# A helical minibinder against limonene-1,2-epoxide hydrolase

The starting design is an 80-residue minibinder that lays its second and third helices against a bacterial enzyme, limonene-1,2-epoxide hydrolase. All structures and binding effects described here come from computation, not from measurement.

Target sequence: MKNSLLPSMILMSSFVMATAPQAAQQETIKLDSILHAIDSMDPTQFAKLLTDNSKFKFGNFPEAVGKEAIAKSQTDFYSSIKGLKHEVVHSWHDKSSIVAEMNVTYTRHDGSTITLPVTDVFKIKDNKVAGTYIYMDITPLYAPK

Starting design: MTLDEAREELYALIDREFGRQNLPEWARIAKAQVRDIIDDFRMKHGDAPPTEELIESARGAIRFFLPLGIEVAKEARRRQ

In silico complex, binder last:
Amino acid sequence: MKNSLLPSMILMSSFVMATAPQAAQQETIKLDSILHAIDSMDPTQFAKLLTDNSKFKFGNFPEAVGKEAIAKSQTDFYSSIKGLKHEVVHSWHDKSSIVAEMNVTYTRHDGSTITLPVTDVFKIKDNKVAGTYIYMDITPLYAPK
Amino acid sequence: MTLDEAREELYALIDREFGRQNLPEWARIAKAQVRDIIDDFRMKHGDAPPTEELIESARGAIRFFLPLGIEVAKEARRRQ
Repeated sequence: MKNSLLPSMILMSSFVMATAPQAAQQETIKLDSILHAIDSMDPTQFAKLLTDNSKFKFGNFPEAVGKEAIAKSQTDFYSSIKGLKHEVVHSWHDKSSIVAEMNVTYTRHDGSTITLPVTDVFKIKDNKVAGTYIYMDITPLYAPK
Repeated sequence: MTLDEAREELYALIDREFGRQNLPEWARIAKAQVRDIIDDFRMKHGDAPPTEELIESARGAIRFFLPLGIEVAKEARRRQ
């Protein structure tokens, strides 16, 4: 009973055996998918990419561990803004990491915007984001205008 | 509770938490953000009572600003 879906998947795998190289080549988690989830400002979208033990470190802030803590951290930050959008300048990829040099545009609650440089390091394990390490100076977002 | 009462309560929270840390500049920044959050709600809903979502959004922003202000202050002292 508890593996009733696995027999169905095994049967599909039997028929996909001839195309298994393409079907078995799981889509590697992509930077664009990660950024789409972040830019949605909906922590449940980013949580879909995480494990139960994923880590999230924004600069010198305390590390958040696990989906609930990460979503809480994101929710608190998102409360301080009205929008955000990442634009990739360069990225570097290896089997376990994505490093993204970006410009992020924030929309403030008064409707004004600011664009700041940011670098994120995403640690990838089992096609999930096991770690997110964000390097930027966020303070100009909140400076008096 | 009214929007004005909610703002006053949030400002009092800011004064307590940021005052405890001696962060008057960050208190001003946090109050400006709370003001903007509430002004946006008032523009959309008039003087309707604040929702729990509005209050929690403002509290979330305050929870984000406090550790940020503490860290910036620590960094400024280390550079002296």

Helix 3 supplies most of the interface. Its F64 sits among target F58, F61, D76, F77 and Y142, with binder F65, P67 and L68 extending the nonpolar contact. Around them, binder R63 forms a salt bridge with target D76, while S57 and E71 hydrogen-bond to target S79 and N60, respectively. On helix 2, I37 rests on target H109, D40 pairs with target K82, and D36 lies near the like charge of target D110.

Each step edits the current lead, meaning the best design so far, and is compared with it.

## Helix 2 and the salt bridges

The first step, I29R on helix 2, outperforms the starting design in silico. The isoleucine only grazes target Y142, whereas the arginine lies against P144 in a nearby target loop. The longer side chain plausibly reaches surface that isoleucine cannot. R29 is carried forward in the current lead.

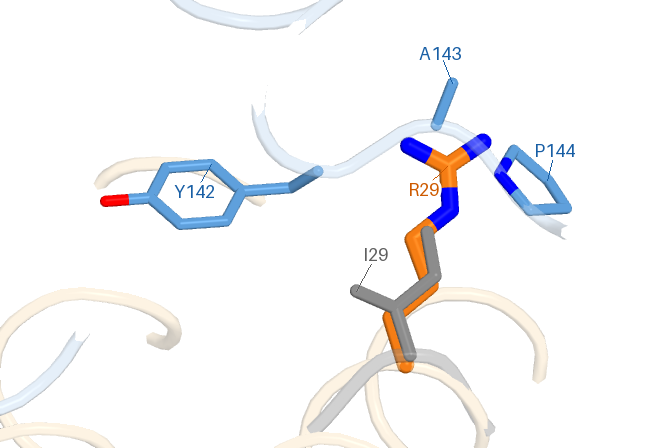
I29R near target Y142, A143 and P144, with the old side chain in gray, the new one in orange and target residues in blue. In every panel, a dashed line is a polar contact in that particular model; the description keeps to bonds found in a majority of the models.

R63F, on helix 3, underperforms the current lead by a wide margin. R63 rests on target D76 and forms a salt bridge with it, despite the nearby positive charge of target K72. With phenylalanine, the binder has no reliable predicted placement, so there are no new contacts to inspect. Losing the charge pair probably costs more than relieving the repulsion gains.

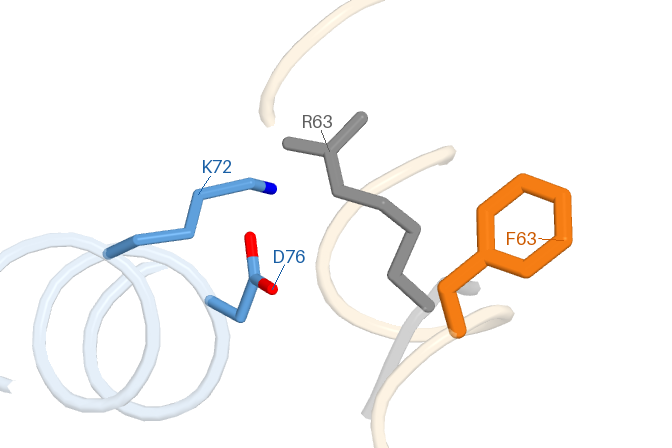
R63F beside target K72 and D76.

Back on helix 2, D40S also underperforms heavily in silico. D40 pairs with K82 on a target strand, and the serine variant cannot be placed with confidence. Serine is shorter and uncharged, which suggests that this salt bridge helps hold helix 2 in position.

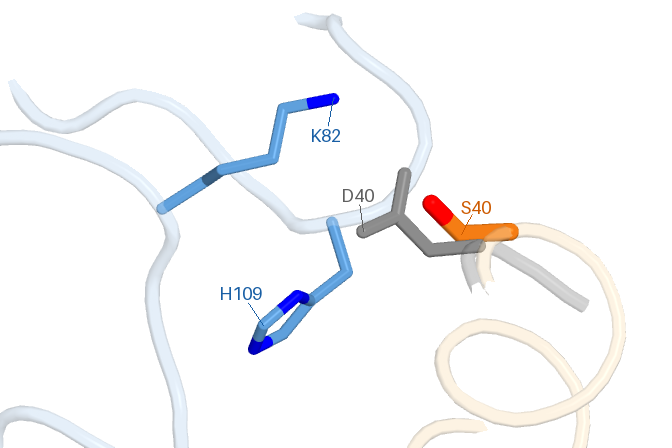
D40S laid onto the earlier design's pose, with target K82 and H109.

## The contact face of helix 3

With L68Q, the design greatly underperforms the current lead. L68 fits against target F61, I138 and Y142, and the binding mode becomes uncertain once glutamine replaces it. A polar amide is likely a poor match for this patch, where it would shed water and find few hydrogen-bond partners in return.

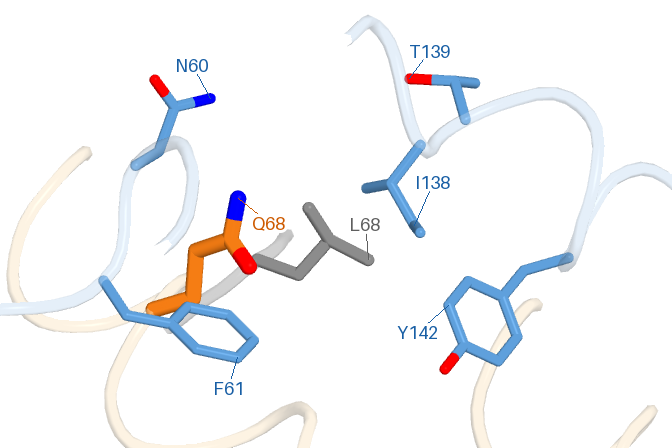
L68Q among target N60, F61, I138, T139 and Y142.

G60S underperforms sharply in silico. Binder G60 makes only glancing contact with target D76 and S79, yet the serine variant yields no dependable complex. The contacts do not explain so large an effect.

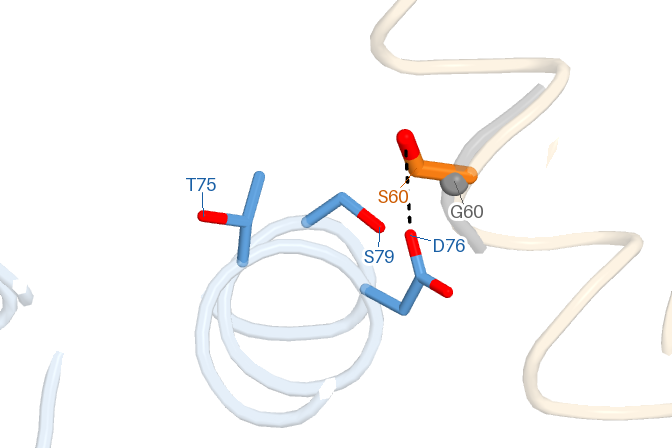
G60S next to target T75, D76 and S79.

The next step, L68V, underperforms by a large margin. Leucine's fit against target F61, I138 and Y142 gives way to an unsettled prediction. Valine is still nonpolar, but it is shorter, branches close to the backbone and is less favorable in a helix. Hydrophobicity alone appears to be insufficient here.

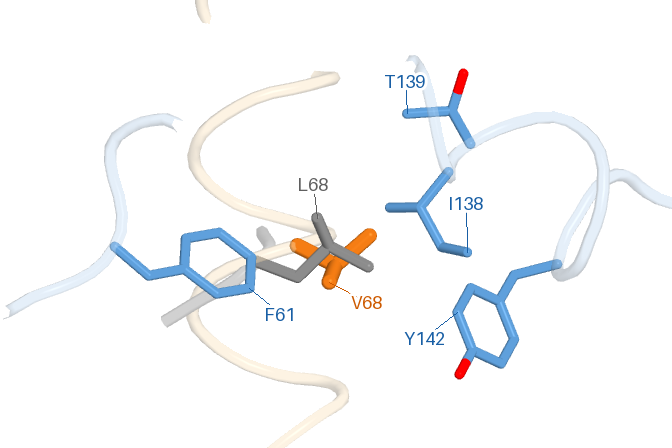
L68V with target F61, I138, T139 and Y142.

R63A strongly underperforms the current lead. Alanine cannot reproduce arginine's salt bridge to target D76, and no trustworthy arrangement emerges. Since a small side chain fares as badly as bulky phenylalanine, loss of the arginine interaction is a simpler explanation than crowding.

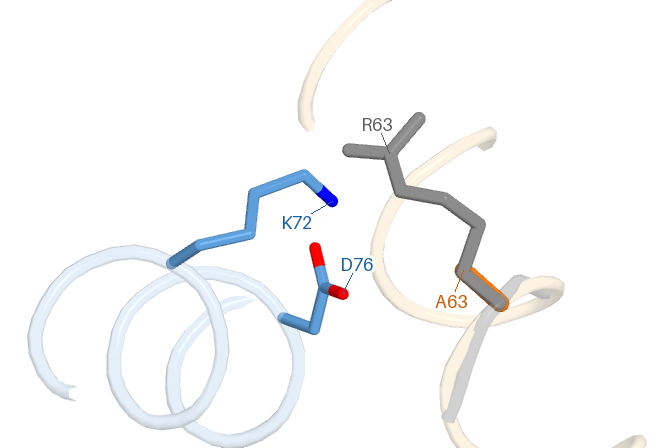
R63A beside target K72 and D76.

## Target loops and the charged rim

On helix 2, D36E underperforms severely in silico. In the current lead, D36 sits near target D110 and also forms a salt bridge with target K145. Glutamate keeps the charge and adds a methylene group, yet leaves the binder's position uncertain. One possible reading is that the carboxylate needs precise placement between an attracting neighbor and a repelling one.

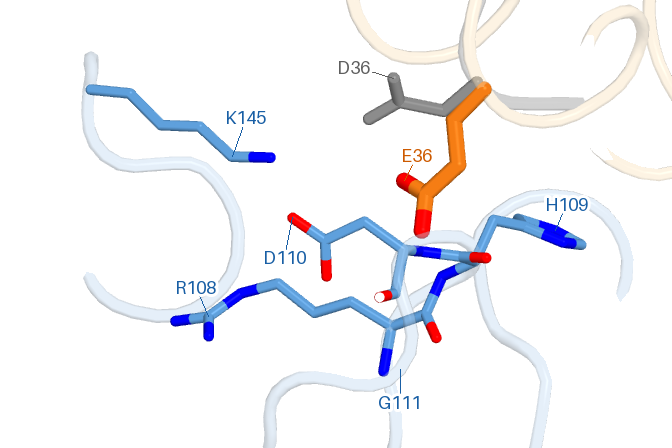
D36E laid onto the earlier design's pose, near target H109, D110 and K145.

The edit L68F underperforms the current lead by a long way. Where leucine nestles against target F61, I138 and Y142, phenylalanine gives no credible docked structure. A rigid ring may be too large or awkwardly shaped, even among aromatic neighbors. Together with glutamine and valine, it points to a site that selects for shape as well as nonpolar character.

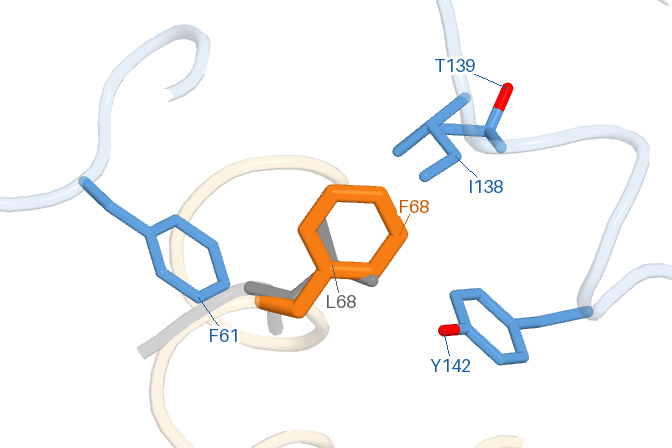
L68F among target F61, I138, T139 and Y142.

R29H greatly underperforms in silico. Binder R29 lies against target P144, while the histidine variant has no well-defined placement. The shorter, polar ring may cover the proline less effectively, though there is no reliable structure to check this against.

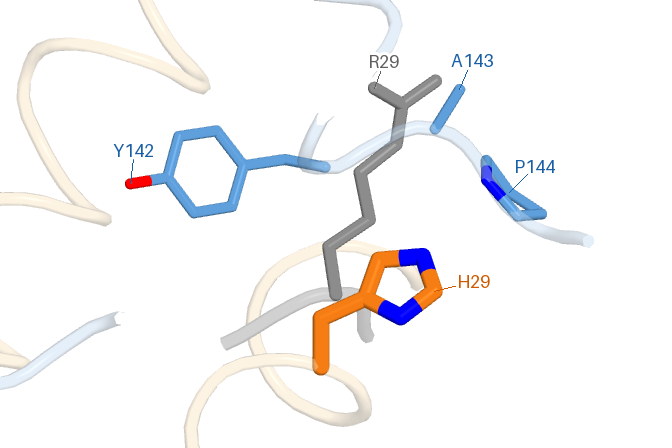
R29H near target Y142, A143 and P144.

With R63P, the design again underperforms drastically. The edit removes the side chain that pairs with target D76, and the predicted complex becomes unreliable. Proline also lacks the backbone amide hydrogen that a helix uses for hydrogen bonding, so it may distort helix 3. The current lead still carries only I29R.

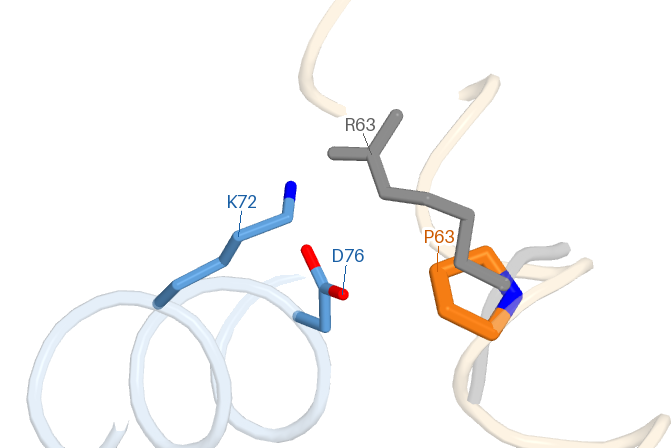
R63P laid onto the earlier design's pose, with target K72 and D76.

## Helix 3 along target F61, S79 and Y142

P67Q outperforms the current lead in silico by a wide margin. In that lead, P67 only brushes target F61. Glutamine settles against both F61 and P62 of this target loop, and binder E71 gains contact with F61 too. The benefit could come from the added packing, from removing a proline within helix 3, or from both. Q67 joins R29 in the current lead.

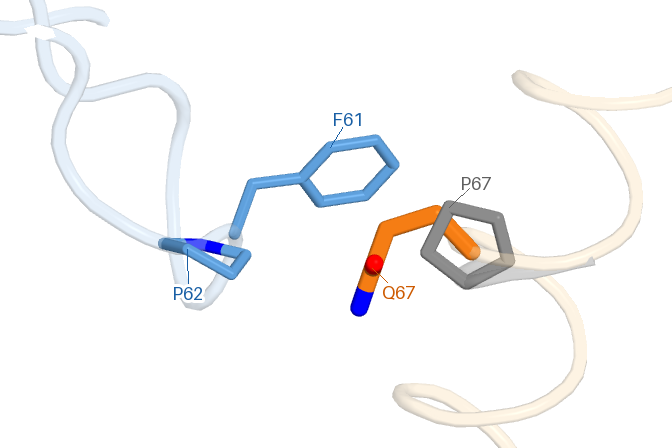
P67Q beside target F61 and P62.

Next, S57K outperforms the current lead. Binder S57 makes a backbone hydrogen bond with target S79, whereas lysine lies against that same residue. Its long hydrocarbon stem may offer more useful contact at this edge while its charged tip stays in water. K57 is kept.

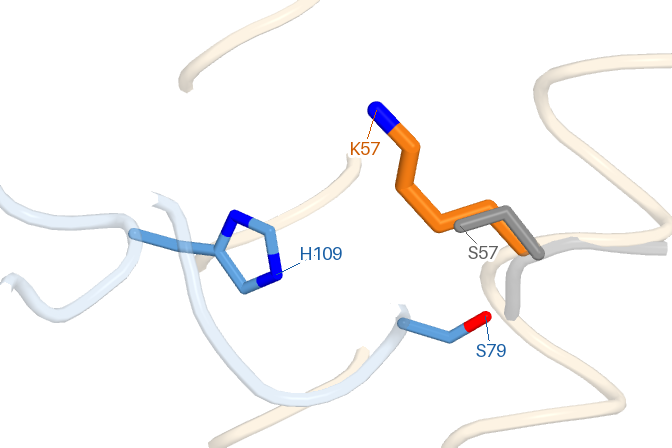
S57K with target S79 and H109.

The F65L variant outperforms the current lead in silico as well. Both side chains touch target Y142, and the differences show up nearby: binder Q33 now presses on Y142, and binder L68 reaches target T139. The smaller leucine may let both helices seat more closely. The current lead now carries I29R/S57K/F65L/P67Q.

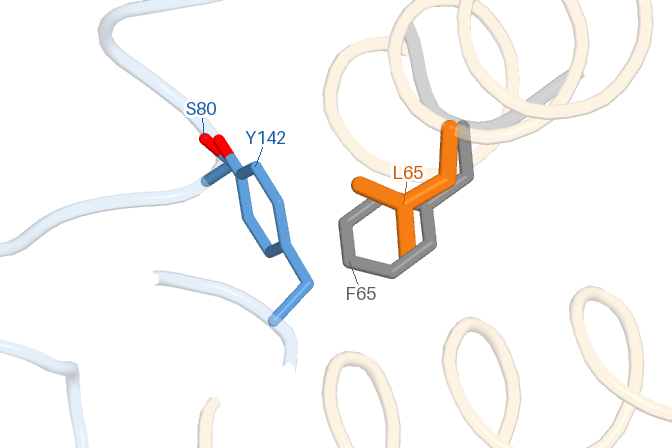
F65L near target S80 and Y142.

## The margins of the interface

G60R performs on a par with the current lead in silico. Glycine scarcely meets target D76 and S79, while arginine lies along target T75 and D76. However, binder R63 loses its packing against D76, so gain and loss may cancel, and G60 stays. Tolerance of arginine argues against a simple lack of room as the reason for the G60S result, although serine is tested in a different lead.

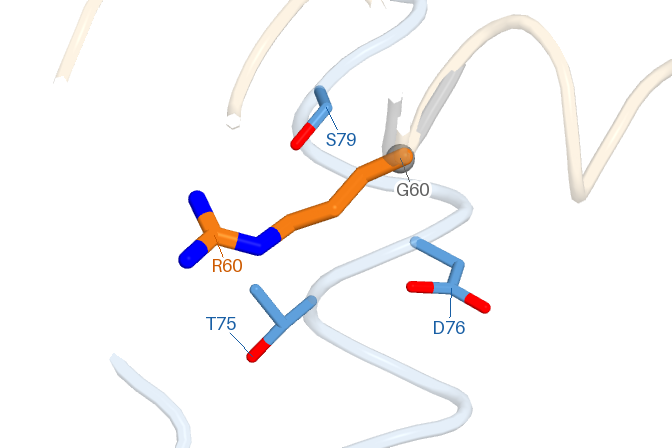
G60R next to target T75, D76 and S79.

E71I, further along helix 3, leaves computed performance about the same. Glutamate and isoleucine both rest against target N60 and F61, which suggests that the negative charge contributes little in this setting. The edit is not carried forward.

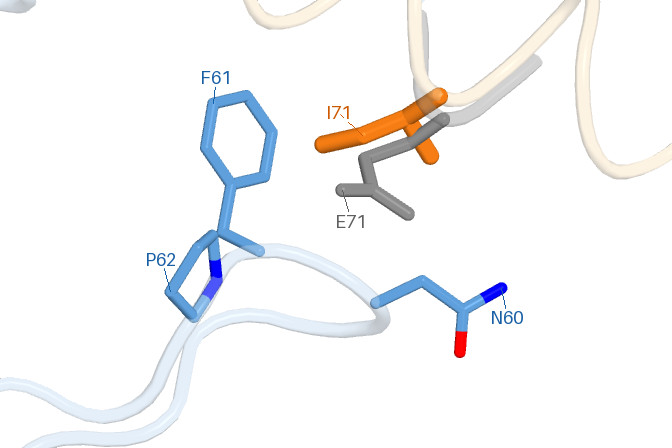
E71I beside target N60, F61 and P62.

On helix 2, R29F roughly matches the current lead in silico. Phenylalanine keeps arginine's contact with target P144 and adds target A143, with no clear benefit. Positive charge therefore seems dispensable in this lead, and covering the proline may be what the two large side chains have in common. R29 is retained.

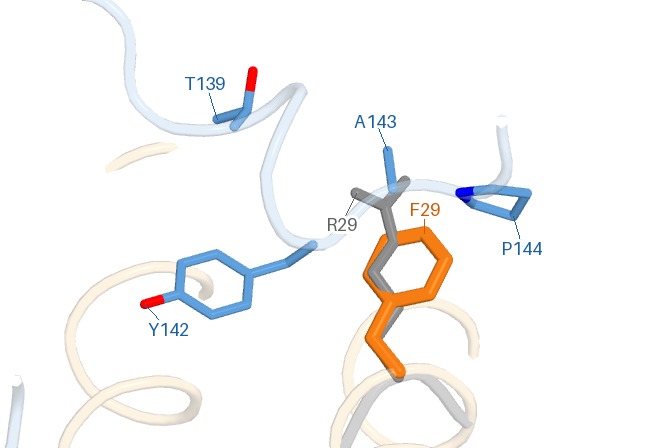
R29F near target T139, Y142, A143 and P144.

Q33V neither outperforms nor underperforms the current lead. From helix 2, Q33 touches target S80 and Y142 and hydrogen-bonds to the backbone of S80. Valine preserves the packing without the hydrogen bond. That bond probably adds little net stability, as is common when water can supply a substitute, and the lead keeps Q33.

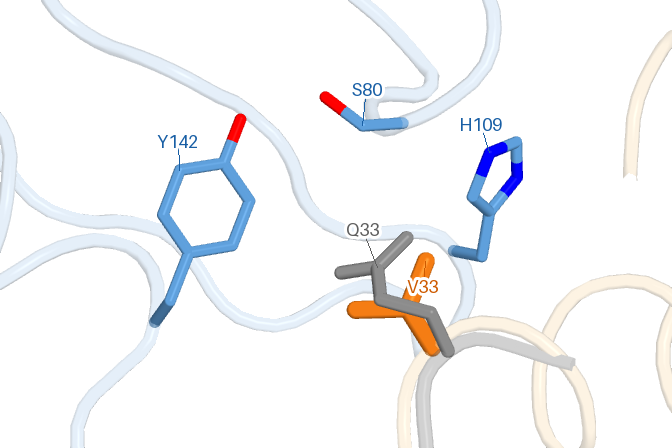
Q33V with target S80, H109 and Y142.

## The interface as a whole

The best design in the series is I29R/S57K/F65L/P67Q. It far outperforms the starting design in silico, and its interface is predicted with confidence.

Final design: MTLDEAREELYALIDREFGRQNLPEWARRAKAQVRDIIDDFRMKHGDAPPTEELIEKARGAIRFLLQLGIEVAKEARRRQ

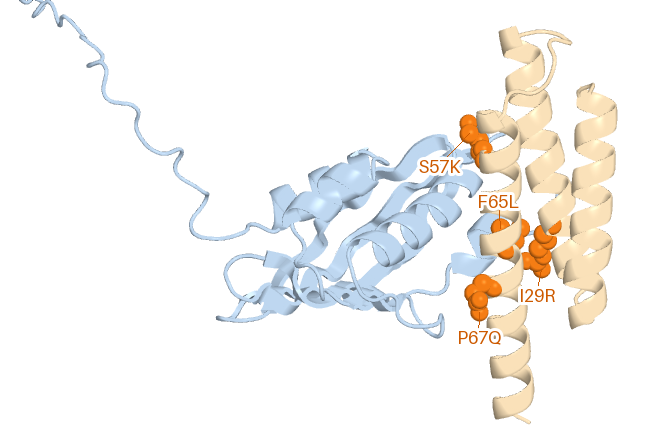
The whole final complex, with the target in pale blue, the binder in pale orange and the side chains of I29R/S57K/F65L/P67Q as orange spheres.

The predictions favor a nonpolar center on helix 3, fitted to target F61, F77, I138 and Y142. Binder F64 occupies that center, although no edit tests it. Leucine is preferred over phenylalanine at position 65, and over glutamine, valine and phenylalanine at 68. On either side, glutamine at 67 suits target F61 and P62 far better than proline, and lysine at 57 suits target S79 better than serine.

Around the center, the predictions favor well-placed charge pairs: binder R63 with target D76, binder D40 with target K82, and binder D36 with target K145. Position 29 does best with a large side chain that reaches target P144, either arginine or phenylalanine. The margins allow some freedom, since valine at 33, arginine at 60 and isoleucine at 71 each leave predicted binding about level.

The changes to avoid, according to these predictions, are removing the charges at 40 and 63, lengthening the aspartate at 36, altering the size or polarity of L68, and placing proline at 63 or 67. Histidine at 29 and serine at 60 are also strongly disfavored in the lead where they are tried, for reasons the contacts leave open.